# Editing a minibinder against a YheU family protein

The target is a YheU family protein from unclassified Marinobacterium.

Target sequence: MIVPANMLSDDALRGMIEEFVTRDGTDYGEQEVSLEERVEEVREQILTGKALIMFDSKTETTTIIPAEDLAKIQQQNAEQASE

Starting binder, 64 residues: SPEEEENRRMARIFEKFVKQQYRILSKRMSPEEAKEQFIKLARAIAEDEELFEDIKRVVEEFFQ

All structures and binding outcomes here are computed rather than measured.

## R23P + I24V

Problem: In the binder's first helix, I24 rests on target G15 and E19, while R23 has no lasting target contact. In what direction, if any, would R23P + I24V move predicted binding?

Solution: Upward. V24 keeps the same partners, binder Q20 gains a hydrogen bond to the target T62 backbone, and binder R28 reaches target D11. Proline usually strains helices, and neither edit can be credited alone. This variant becomes the parent, the design on which further edits are made.

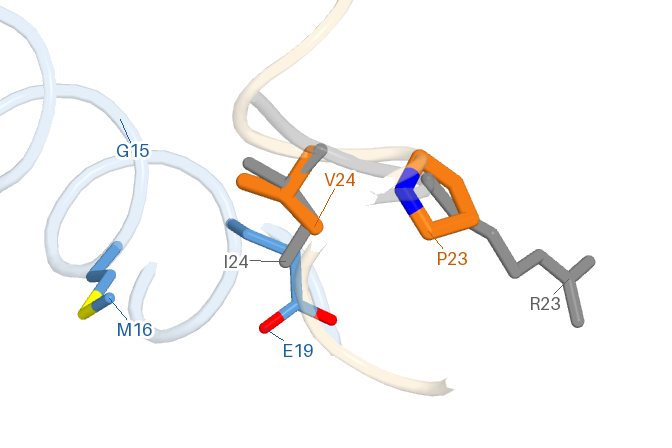
I24V and R23P with target G15, M16 and E19, showing old side chains in gray, new ones in orange and target residues in blue. Each close-up shows one of several predicted models, with close polar atoms joined by dashes; a bond that most other predictions lack is treated as absent in the text.

## I13L + Q21L

Problem: Also in the first helix, I13 touches target M1, F55 and S57, and Q21 touches target M16 and hydrogen-bonds to T62. Does I13L + Q21L weaken the modelled interaction?

Solution: Yes, it weakens it. L13 keeps its partners, but leucine at 21 cannot make the hydrogen bond, a plausible cause. The parent stays.

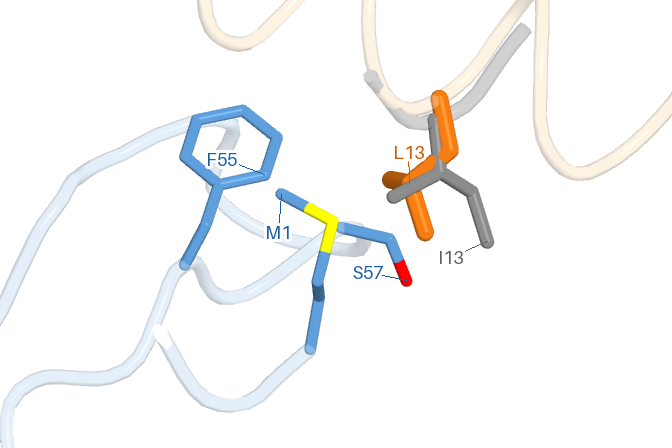
I13L beside target M1, F55 and S57.

## K40V + I55M

Problem: Binder K40, in the second helix, lies against target M7; binder I55, in the third, makes no steady target contact. After K40V + I55M, is the binder predicted to attach better?

Solution: Yes, it attaches better. V40 still meets target M7, while binder M10 picks up target M1 and binder A44 regains target P4, although Q20's bond to the target backbone goes. Nonpolar valine may suit a methionine neighbour better than lysine does, but I55M could also contribute. Both edits carry forward.

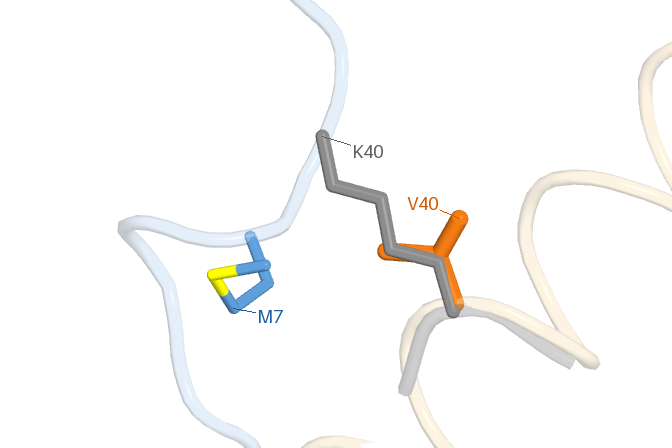
K40V beside target M7.

## I13H + Q37W

Problem: Binder I13 sits on target M1, F55 and S57. Q37, in the second helix, touches target L8 and A12 and hydrogen-bonds to S9 and the backbone of M7 and S9. Would I13H + Q37W be a predicted step backward?

Solution: Yes, a large one, and no reliable binding arrangement emerges. Bulky tryptophan probably cannot reproduce glutamine's hydrogen bonds, and histidine may suit the oily patch poorly. The parent is kept.

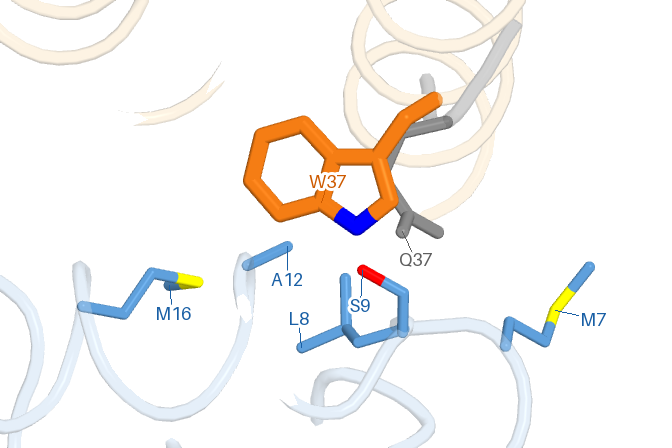
Q37W with target M7, L8, S9, A12 and M16.

## K16F + V24G

Problem: Along the first helix, K16 contacts target F55 and E60, and V24 covers target G15 and E19. How does computed binding shift, if at all, with K16F + V24G?

Solution: It shifts sharply downward. F16 keeps both partners, but G24 only grazes the target, and binder R28 leaves target G15. Glycine likely removes packing and loosens the helix, while phenylalanine gives up a positive charge near target E60. Neither edit is kept.

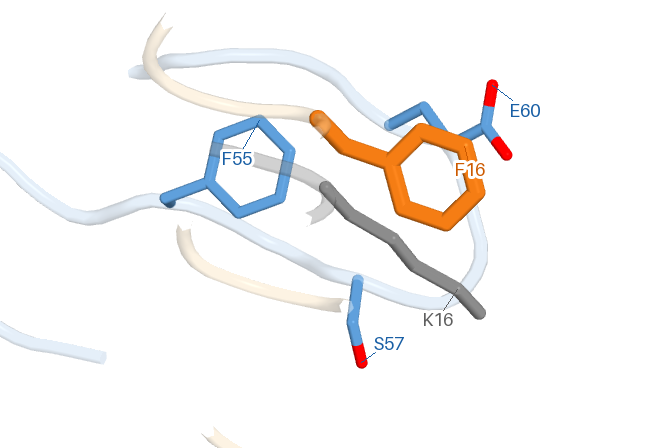
K16F near target F55, S57 and E60.

## K16R + L41R

Problem: Binder K16 lies by target F55 and E60, and L41, in the second helix, nestles among target V3, P4, M7 and L8. Suppose K16R + L41R were present. Would we expect a poorer binder?

Solution: Yes, a much poorer one, which the model cannot place with confidence. K16R preserves charge, so suspicion falls on L41R, which would bury a charge among nonpolar side chains. The parent stands.

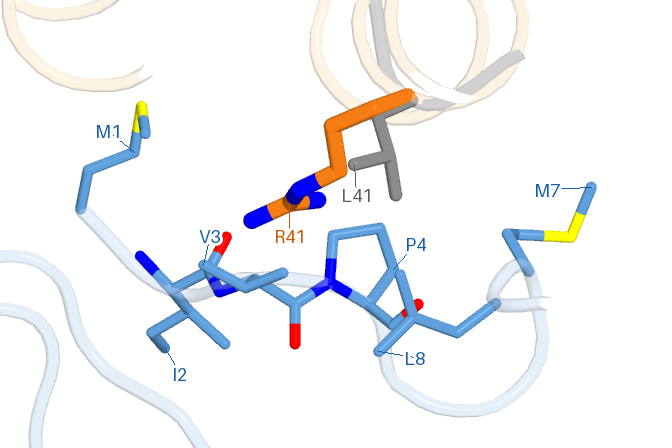
L41R laid onto the parent's pose, with target M1, I2, V3, P4, M7 and L8.

## R28Y + L41F

Problem: R28, late in the first helix, touches target D11 and G15 and forms a salt bridge with E18. Binder L41 meets target V3, P4, M7 and L8. Which way, if any, would R28Y + L41F move predicted binding?

Solution: Steeply downward. Y28 trades the salt bridge for a hydrogen bond, and F41 loses target M7 while reaching M16. Lost charge pairing and a poorly fitting ring could both matter. The parent is unchanged.

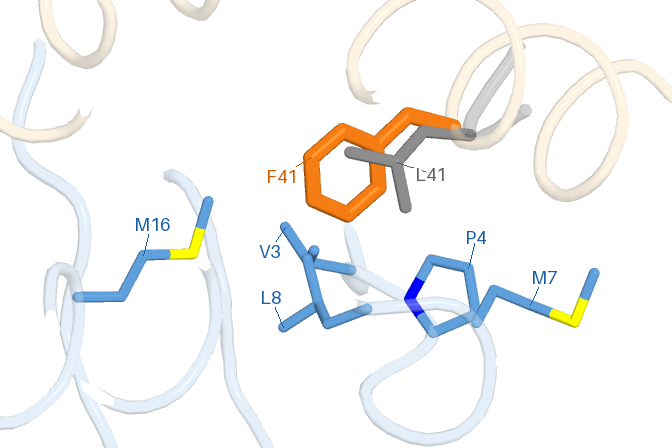
L41F among target V3, P4, M7, L8 and M16.

## F17I + V24T

Problem: F17, in the first helix, spans target M1, V3, M16 and F55, and binder V24 rests on target G15 and E19. Does F17I + V24T weaken the modelled interaction?

Solution: Yes, greatly. The binder shifts: I17 now meets target F55, E60 and T61, and binder M10, I13 and F14 all leave target M1. T24's new hydrogen bond to the target G15 backbone evidently does not compensate. Both edits are dropped.

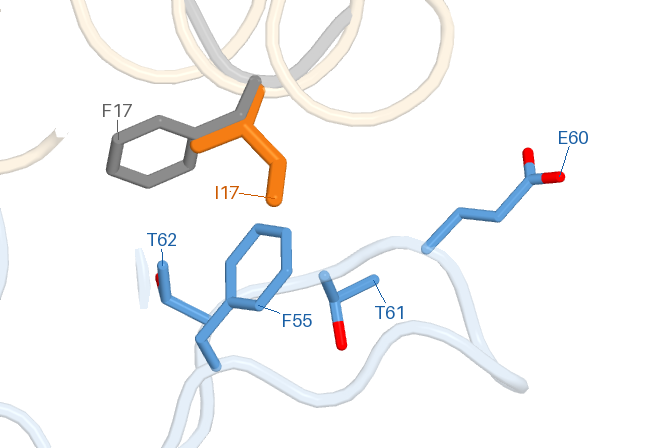
F17I with the old binder laid onto the new pose, beside target F55, E60, T61 and T62.

## F17I + A44W

Problem: Binder F17 bridges target M1, V3, M16 and F55, while A44, in the second helix, touches target P4 and M7. After F17I + A44W, is the binder predicted to attach better?

Solution: No, it attaches far less well. I17 retains only target F55, and W44 finds no new partners despite its bulk. Isoleucine seems too short to cover what the ring did. The parent stays.

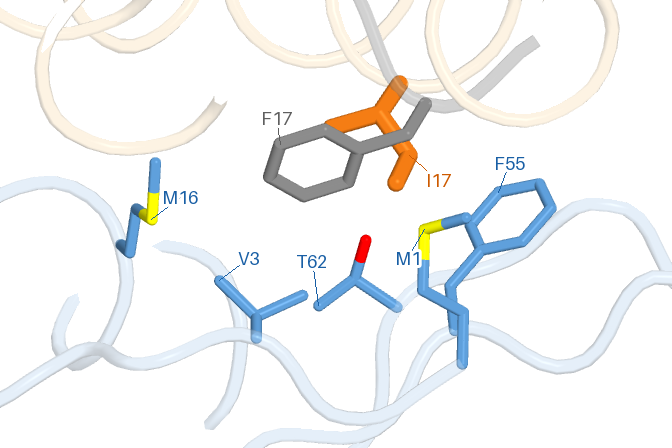
F17I with target M1, V3, M16, F55 and T62.

## M29A + I45N

Problem: M29, in a binder loop, lies on target D11 and A12, and I45, in the second helix, on target M1 and P4. Would M29A + I45N be a predicted step backward?

Solution: Yes, binding worsens greatly. A29 no longer holds contact, and polar N45 keeps only target M1. Both edits remove nonpolar surface, the likely cost, and neither is retained.

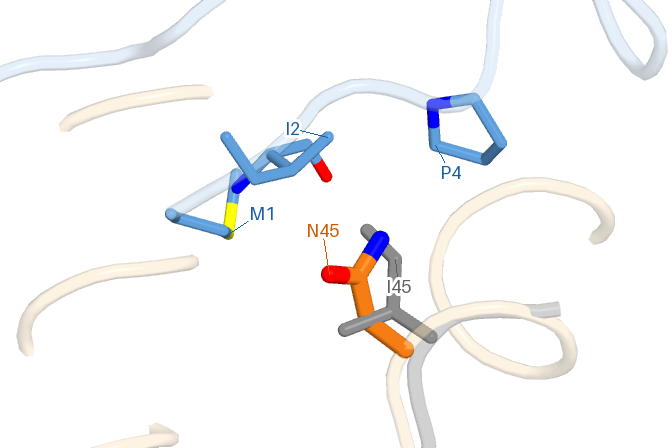
I45N near target M1, I2 and P4.

## F17M + Q20Y

Problem: Binder F17 touches target M1, V3, M16 and F55. One helical turn along, Q20 touches target F55 and hydrogen-bonds to T62. How does computed binding shift, if at all, with F17M + Q20Y?

Solution: It shifts far downward. Y20 hydrogen-bonds to target E19 and R23 instead of T62. M17, like isoleucine before it, keeps only target F55 of the old partners, suggesting that being nonpolar is not enough here. The parent remains.

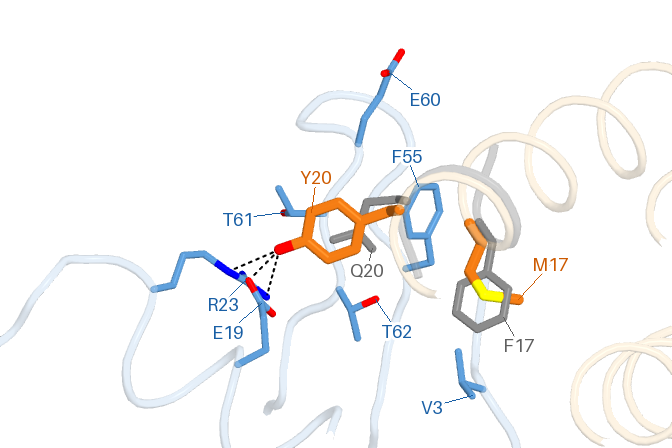
Q20Y and F17M with target V3, E19, R23, F55, E60, T61 and T62.

## M29I + Q37Y

Problem: Binder M29 covers target D11 and A12, and binder Q37 hydrogen-bonds to target M7 and S9. Suppose M29I + Q37Y were present. Would we expect a poorer binder?

Solution: Yes, a far poorer one, with no dependable placement on the target. As with tryptophan, a ring at 37 probably disrupts a snug polar fit, though M29I may share the blame. The variant is set aside.

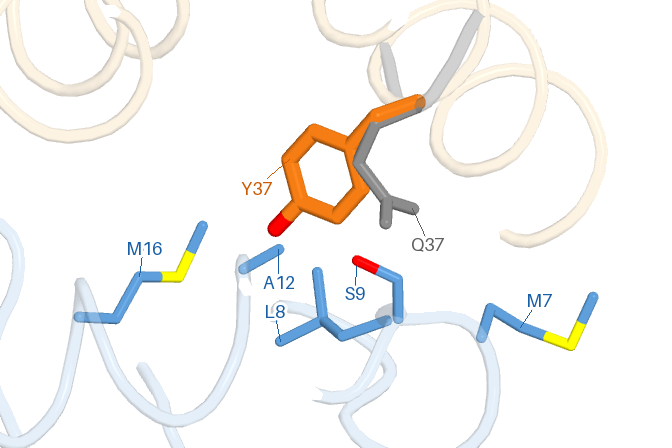
Q37Y laid onto the parent's pose, with target M7, L8, S9, A12 and M16.

## I13E + L41I

Problem: Binder I13 contacts target M1, F55 and S57, and binder L41 contacts target V3, P4, M7 and L8. In what direction, if any, would I13E + L41I move predicted binding?

Solution: Downward. E13 adds a hydrogen bond to the target M1 backbone, but I41 loses target V3 and M7, and binder Q37 loses some hydrogen bonding. Given the arginine and phenylalanine variants too, position 41 appears to need leucine's shape. The parent holds.

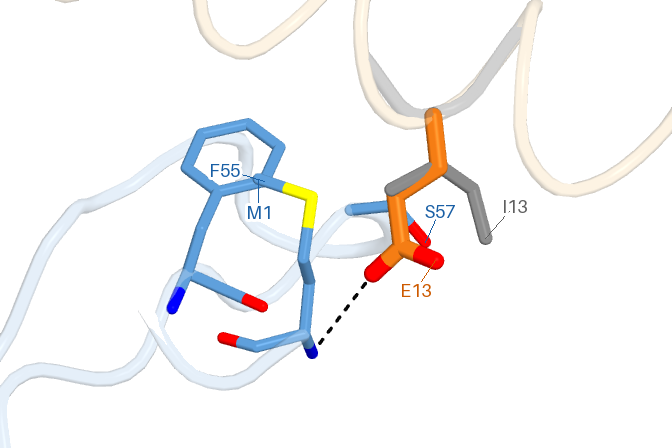
I13E beside target M1, F55 and S57.

## F17I + M29I

Problem: Binder F17 lies across target M1, V3, M16 and F55, and binder M29 across target D11 and A12. Does F17I + M29I weaken the modelled interaction?

Solution: Yes, severely. I17 holds only target F55, I29 only target D11, and binder Q20 loses its hydrogen bond to target T62. Isoleucine seems to lack the reach at both sites, and the parent is retained.

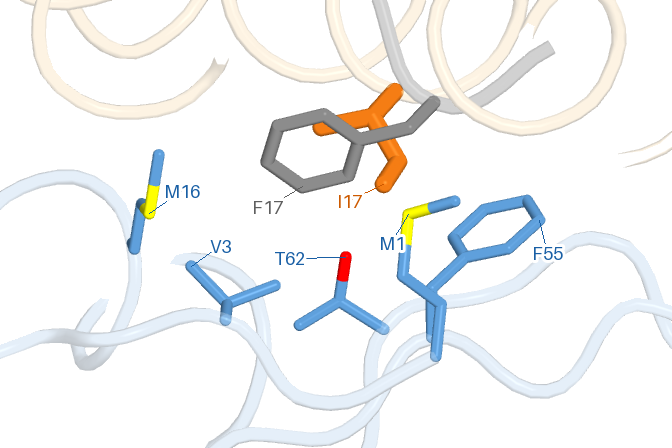
F17I shown with target M1, V3, M16, F55 and T62.

## Q20E + E33G

Problem: Binder Q20 touches target F55 and hydrogen-bonds to T62, while E33, in the second helix, has no lasting target contact. After Q20E + E33G, is the binder predicted to attach better?

Solution: Yes, it attaches better. E20 lies against target F55, T61 and T62 and hydrogen-bonds to both the side chain and backbone of T62. That fit may outweigh repulsion from nearby target E19, though G33, still without steady contact, could help indirectly. This is the new parent.

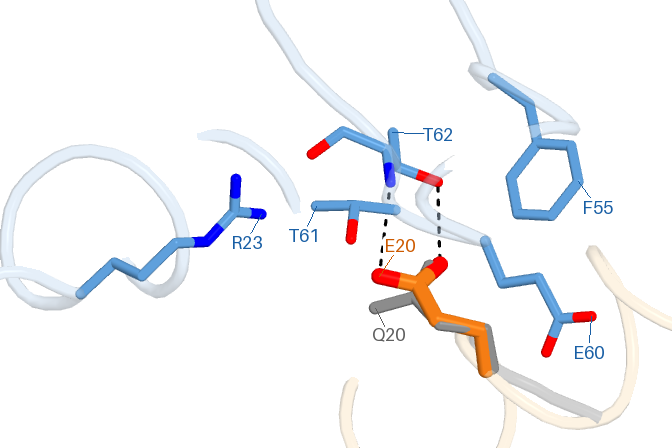
Q20E with target R23, F55, E60, T61 and T62.

## F17I + Q21N

Problem: Binder F17 meets target M1, V3, M16 and F55, and binder Q21 touches target M16 and hydrogen-bonds to T62. Would F17I + Q21N be a predicted step backward?

Solution: Yes, a long one, leaving no trustworthy model of the complex. Both side chains shrink, so the ring's packing and the bond to target T62 may be lost together. The parent stays.

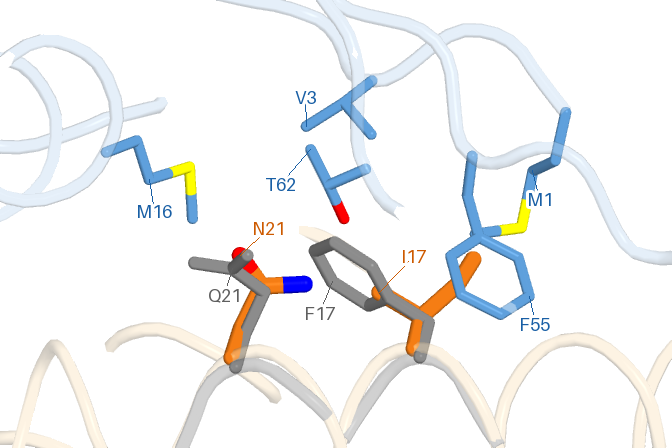
F17I and Q21N laid onto the parent's pose, with target M1, V3, M16, F55 and T62.

## E15L + E20Q

Problem: Binder E15, in the first helix, makes no steady target contact, while binder E20 touches target F55 and T61 and hydrogen-bonds to T62. How does computed binding shift, if at all, with E15L + E20Q?

Solution: It shifts downward. Q20 keeps the hydrogen bonds but loses the close packing, and L15 finds no partner. This supports glutamate at 20 without isolating its effect. The parent is kept.

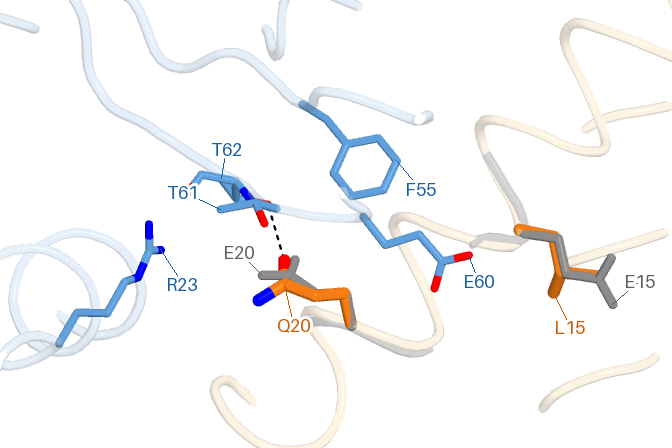
E20Q and E15L with target R23, F55, E60, T61 and T62.

## What this target wants

The best design carries R23P + I24V, K40V + I55M and Q20E + E33G. It is predicted to bind far better than the start, with a confidently modelled interface.

Final binder: SPEEEENRRMARIFEKFVKEQYPVLSKRMSPEGAKEQFIVLARAIAEDEELFEDMKRVVEEFFQ

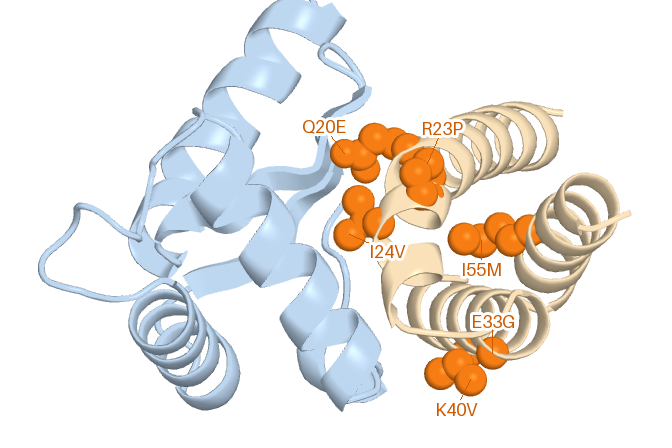
The final complex, with the target pale blue, the binder pale orange and side chains that differ from the start as orange spheres.

Because edits came in pairs, preferences at single positions are inferences. The predictions favor a nonpolar core against the target's N-terminal stretch and F55: binder F17's broad ring and L41's particular shape, flanked by I13, F14, V40, A44 and I45. Binder V24, L25 and M29 extend that packing along the target helix bearing A12 and G15.

Around this core, they favor well-placed polar groups: binder E20 and Q21 at target T62, Q37 at the target M7 and S9 backbone, and positive K16 and R28 opposite target E60 and E18.

The changes to avoid, on these predictions, are smaller side chains at binder 17 or 29, rings at 37, a charge or new shape at 41, glycine at 24, and polar replacements at 13, 24 or 45. A new hydrogen bond is no guarantee of better predicted binding when existing packing is lost.